# Side-chain substitutions at an antibody–enzyme interface

The target is the C-deglycosylation enzyme beta subunit from Actinomycetes.

Target sequence: MFDGYIFTENSLANVEENDKTIGFEMRTRIPYYRGIPLSMVHDVEVEVDGEAVPREDIRFTADDGKHWFTLGEMETVTFFRWEYADEATVRVLQDGGLAPGEHEVLLRVSARVAYIPVPFSGEMKRTVTV

Starting antibody Fv, with each chain numbered sequentially: VH: QVQLQESGPGLVAPSQSLSITCTVSGFSLTFTQINWVRQPPGKGLEWLGMIFQNDFKSYNSALKSRLSISKDNSKSQVFLKMNSLHTDDTARYYCARGEFLPLLYWGQGTTVTVSS VL: DIVLTQSPASLSASVGETVTITCRASGNIDGDLAWYQQKQGKSPQLLVYYASYLEDGVPSRFSGSGSGTQYSLKINSLQPDDFGSYYCQHVRTLPWTFGGGTKLEIK

All structures and effects described here are predictions of a structural model, plausible but untested by experiment.

## The first and second heavy-chain loops

The first variant, with tyrosine in place of heavy-chain Phe31, is predicted to bind much worse than the parent sequence. This CDR-H1 phenylalanine rests against target Glu123. Tyrosine adds only a hydroxyl, yet the model finds no reliable complex, for reasons the original contact does not reveal.

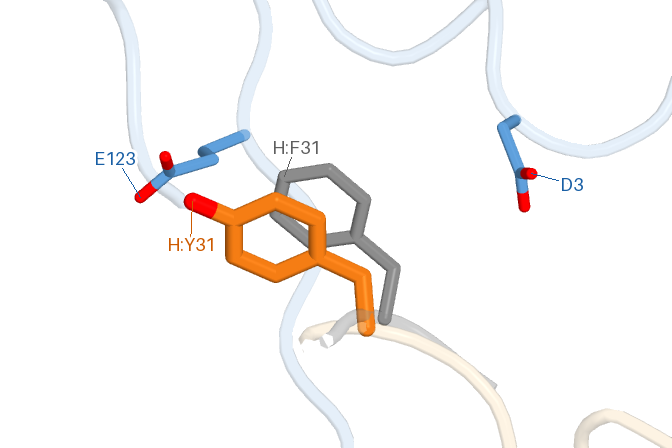
Tyrosine in place of heavy-chain Phe31, overlaid on the parent pose near target Asp3 and Glu123, with the old side chain gray, the new one orange and target residues blue. Dashes in these pictures mark polar contacts in a single prediction; some don't hold up in repeat predictions, and the text doesn't count them.

With valine in place of heavy-chain Phe52, predicted binding is much weaker. The CDR-H2 ring covers target Ile116 and Val118, and the variant cannot be placed with confidence. Valine is also hydrophobic, but probably too short to span this patch.

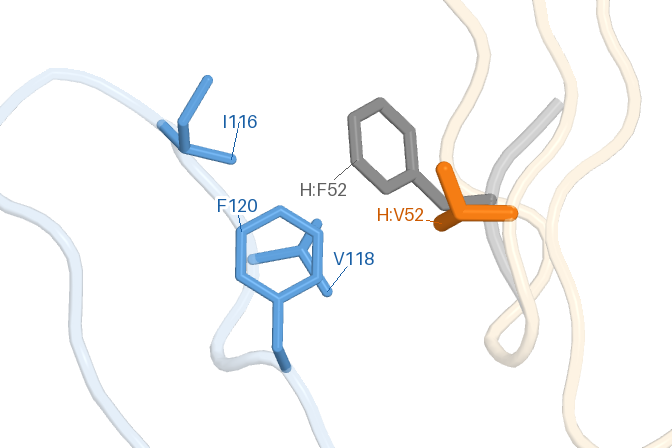
Valine in place of heavy-chain Phe52, overlaid on the parent pose near target Ile116, Val118 and Phe120.

Asparagine in place of heavy-chain Phe31 is computed to be highly unfavorable. No dependable binding geometry emerges, although an amide could in principle hydrogen-bond to target Glu123. Together with the tyrosine result, this suggests that the position prefers a nonpolar side chain.

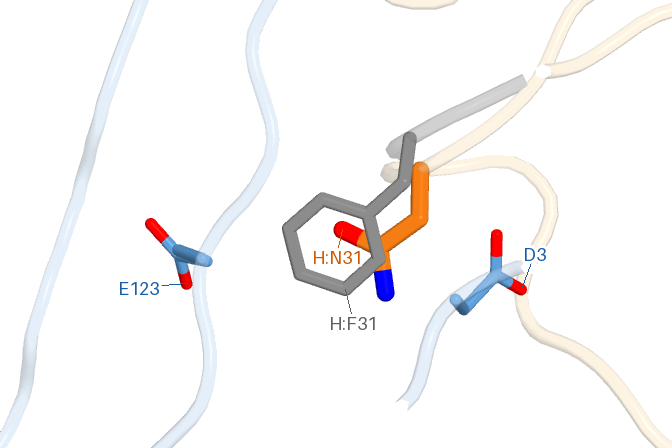
Asparagine in place of heavy-chain Phe31, overlaid on the parent pose near target Asp3 and Glu123.

## CDR-H3 and the surrounding loops

A variant with tyrosine in place of heavy-chain Leu101 is predicted to bind far worse. The leucine nestles among target Tyr32, Tyr33 and Phe120. The variant's orientation is uncertain, but a longer, rigid ring may not fit between these aromatic side chains.

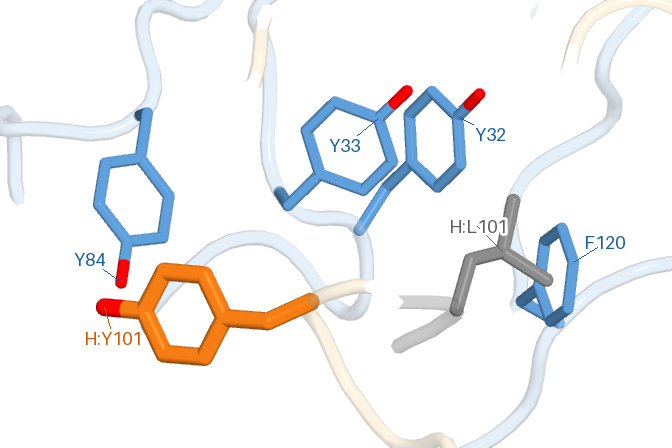
Tyrosine in place of heavy-chain Leu101, overlaid on the parent pose near target Tyr32, Tyr33 and Phe120.

Glutamine in place of heavy-chain Phe100, combined with histidine in place of light-chain Arg92, makes predicted binding much weaker. In the parent, the phenylalanine lies against target Pro31 and Tyr32, while the arginine touches target Tyr115 and approaches the similarly charged Arg34. Any relief of that repulsion does not yield a credible complex, and neither substitution can be blamed individually.

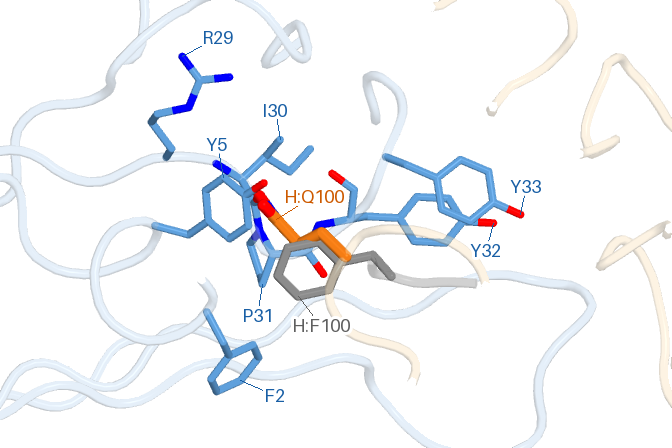
Glutamine in place of heavy-chain Phe100, near target Pro31, Tyr32 and Tyr33.

The next variant has phenylalanine in place of heavy-chain Glu99 and tyrosine in place of heavy-chain Pro102, and is predicted to bind worse. The original residues meet the target at Met1 and Phe2, and at Tyr33, respectively. Two added rings might crowd CDR-H3, but without a trustworthy pose this remains conjecture.

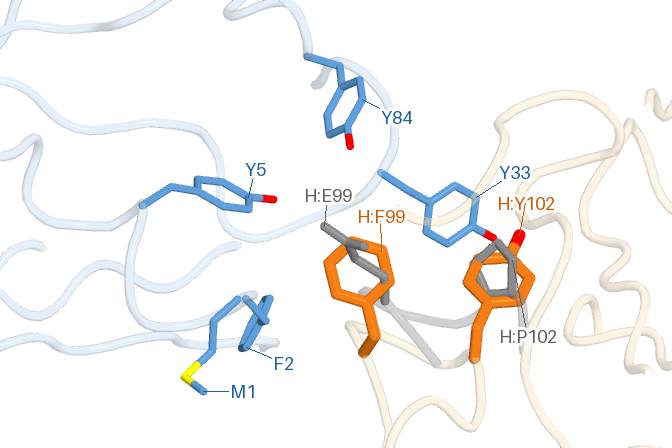
Phenylalanine and tyrosine in place of heavy-chain Glu99 and Pro102, near target Met1, Phe2 and Tyr33.

Histidine in place of heavy-chain Gln53, together with glutamine in place of light-chain Asp30, is computed to be strongly unfavorable. The parent's Gln53 hydrogen-bonds to the backbone of target Pro119, and its Asp30 forms a backbone hydrogen bond and a salt bridge with target Arg34. The variant has no well-defined placement. Removing the charge is a plausible cause, though the histidine may also contribute.

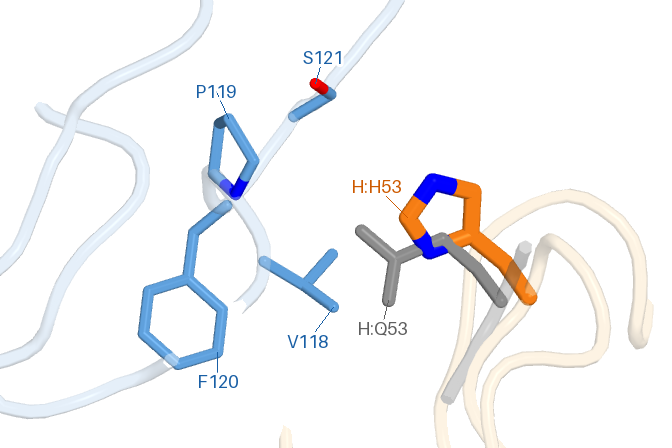
Histidine in place of heavy-chain Gln53, overlaid on the parent pose near target Pro119, Phe120 and Ser121.

## The surface around target Tyr33 and Arg34

Predicted binding is far weaker with glutamate in place of light-chain Asp32. This CDR-L1 aspartate hydrogen-bonds to target Tyr33 and Tyr115 and pairs with target Arg34. Glutamate keeps the charge but gives no convincing complex, probably because its extra methylene pushes the carboxylate out of register with these partners.

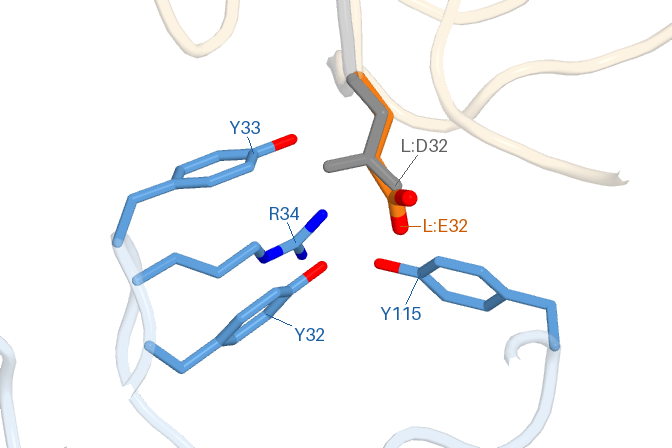
Glutamate in place of light-chain Asp32, overlaid on the parent pose near target Tyr33, Arg34 and Tyr115.

With leucine in place of light-chain Val91, the antibody is predicted to bind better. The CDR-L3 valine packs against target Tyr33, whereas leucine only grazes target Tyr33, Tyr115 and Ile116, so direct contact hardly explains the gain. The effect may be indirect: heavy-chain Glu99 gains a hydrogen bond to the backbone of target Asp3, despite nearing its negative charge, and heavy-chain Phe100 reaches target Gly122. This variant becomes the parent sequence.

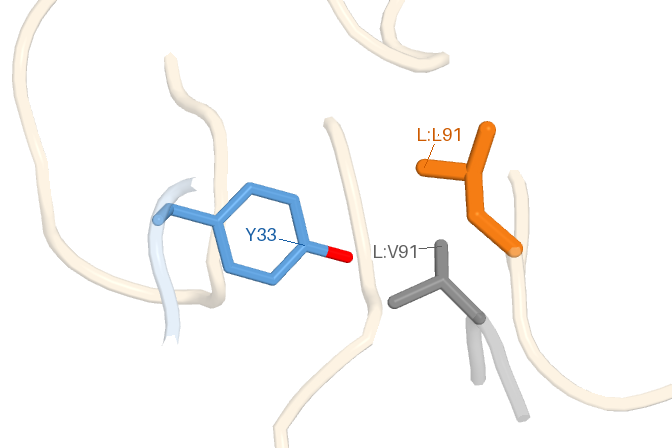
Leucine in place of light-chain Val91, beside target Tyr33.

Leucine in place of heavy-chain Pro102, paired with arginine in place of light-chain Tyr53, makes predicted binding much stronger. Leucine retains the proline's contact with target Tyr33. The CDR-L2 arginine still lies against target Tyr84, as the tyrosine did, and adds a hydrogen bond to the backbone of target Tyr33. A long hydrogen-bond donor and a more pliable CDR-H3 could both help, but their contributions cannot be separated. Both substitutions are carried forward.

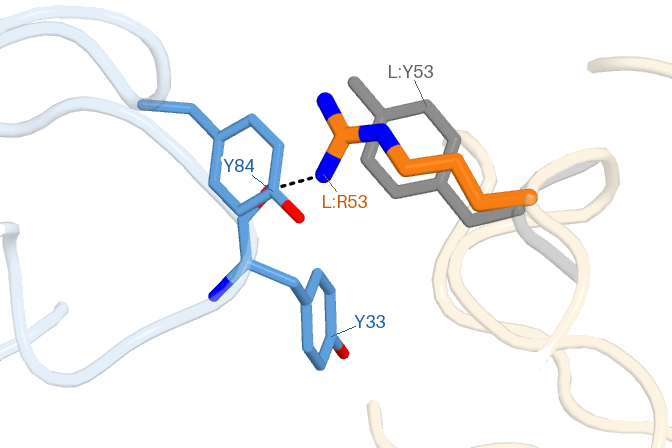
Arginine in place of light-chain Tyr53, near target Tyr33 and Tyr84.

Valine in place of light-chain Tyr49 is computed to be unfavorable. This framework tyrosine contacts target Tyr33 and hydrogen-bonds to target Tyr84. Valine preserves the former interaction but has no hydroxyl for the latter, which likely accounts for part of the decline.

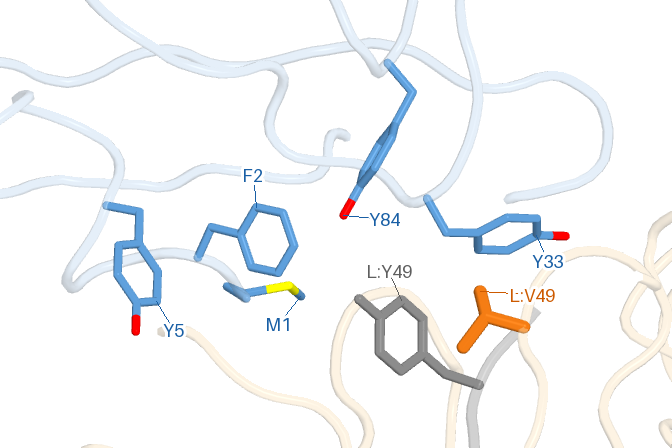
Valine in place of light-chain Tyr49, near target Met1, Tyr33 and Tyr84.

The variant with aspartate in place of light-chain Tyr50 is predicted to bind worse. Aspartate still touches target Tyr33 and exchanges the ring's packing against target Arg34 for a salt bridge. However, light-chain Asp32 and heavy-chain Phe100 stop packing against Tyr33, and light-chain Arg53 loses its hydrogen bond to that residue's backbone. Another acid around the target arginine apparently cannot repay this loosening.

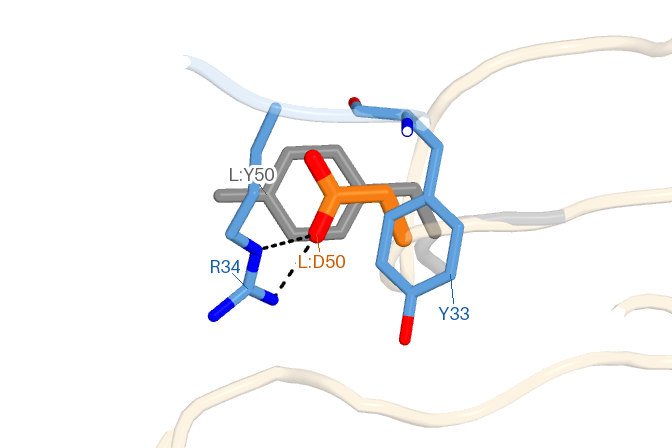
Aspartate in place of light-chain Tyr50, near target Tyr33 and Arg34.

## CDR-H3 and the target's amino terminus

For serine in place of heavy-chain Leu102, predicted binding is much weaker. The leucine packs against target Tyr33, and with serine the model settles on no clear arrangement. A small polar residue presumably leaves the ring poorly covered. This isolates the value of leucine over serine, though not over the original proline.

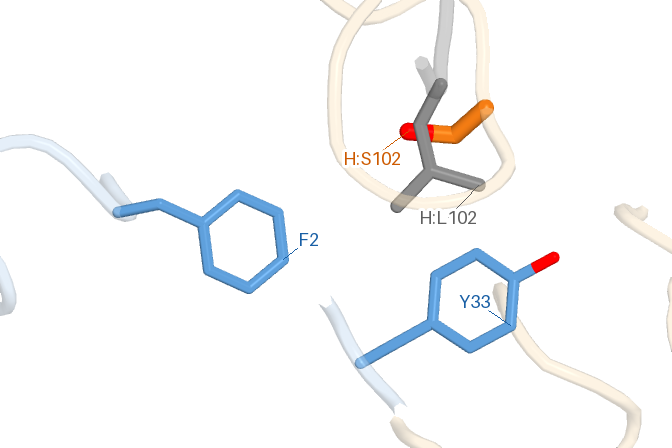
Serine in place of heavy-chain Leu102, overlaid on the parent pose near target Phe2 and Tyr33.

Glycine in place of heavy-chain Phe100 is computed to be favorable. The phenylalanine contacts target Phe2, Tyr5, Pro31, Tyr32 and Tyr33, a region that glycine merely skims. Meanwhile, heavy-chain Gln53 leaves the backbone of target Pro119, packs against target Phe120 and hydrogen-bonds to both backbone and side chain of target Ser121. Glycine's small size or backbone freedom, neither shared by the glutamine tried earlier, may let the loops settle better. The substitution joins the parent sequence.

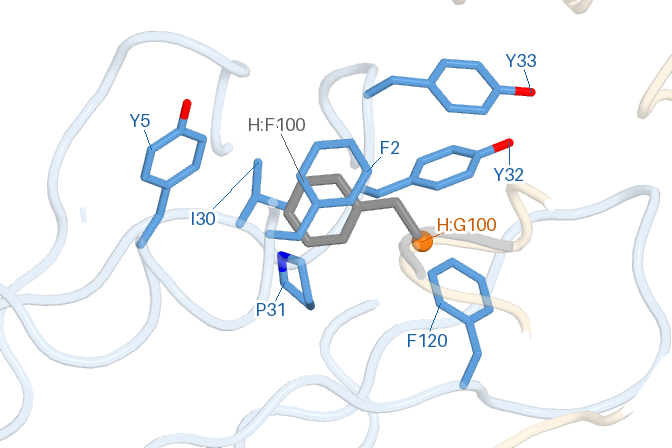
Glycine in place of heavy-chain Phe100, near target Phe2, Tyr5, Pro31, Tyr32 and Tyr33.

Tyrosine in place of heavy-chain Leu104 leaves predicted binding essentially unchanged. Either side chain rests on target Met1. Light-chain Leu46 now also reaches that methionine, while heavy-chain Gln53 returns from target Phe120 and Ser121 to the Pro119 backbone. These shifts may offset one another, and leucine is retained.

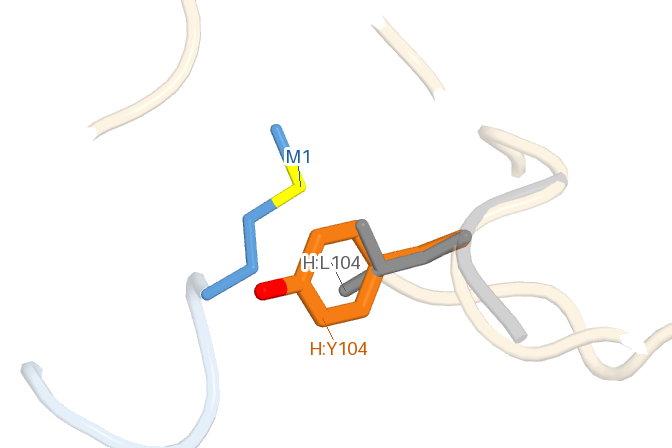
Tyrosine in place of heavy-chain Leu104, beside target Met1.

## The interface as a whole

The best design carries heavy-chain Gly100 and Leu102 with light-chain Arg53 and Leu91. Its interface is modelled with confidence, and it is predicted to bind much better than the starting antibody.

Final sequence: VH: QVQLQESGPGLVAPSQSLSITCTVSGFSLTFTQINWVRQPPGKGLEWLGMIFQNDFKSYNSALKSRLSISKDNSKSQVFLKMNSLHTDDTARYYCARGEGLLLLYWGQGTTVTVSS VL: DIVLTQSPASLSASVGETVTITCRASGNIDGDLAWYQQKQGKSPQLLVYYASRLEDGVPSRFSGSGSGTQYSLKINSLQPDDFGSYYCQHLRTLPWTFGGGTKLEIK

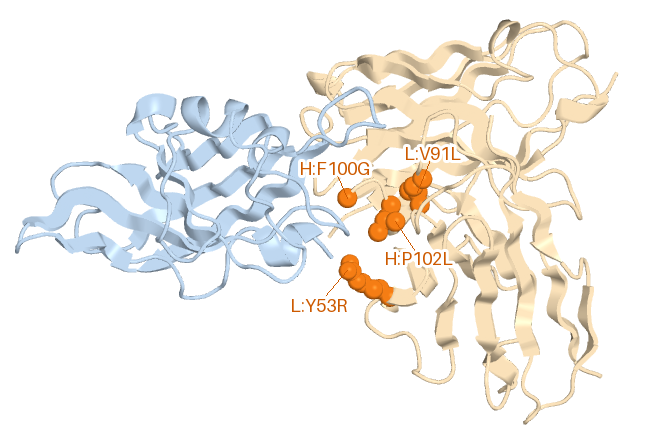
The final complex, with the target pale blue, the antibody pale orange and side chains that differ from the start as orange spheres.

The predictions favor a binder that closely surrounds target Tyr33 and Arg34. On the light chain, this means a short acid at 32, aromatic residues at 49 and 50, and leucine at 91. Light-chain Asp30 and Arg53 supply further polar contacts, although neither is tested alone. On the heavy chain, leucines at 101 and 102 suit the target's aromatic cluster, with glycine at 100 beside them. Heavy-chain Phe52 covers target Ile116 and Val118, and phenylalanine is also preferred at heavy-chain 31, which finally rests against target Arg108. Heavy-chain 104 accepts leucine or tyrosine.

The same predictions argue against polar residues at heavy-chain 31, serine at 102, a bulky ring at 101 and a shorter side chain at 52. On the light chain, they disfavor lengthening Asp32, shrinking Tyr49 or trading the Tyr50 ring for another salt bridge.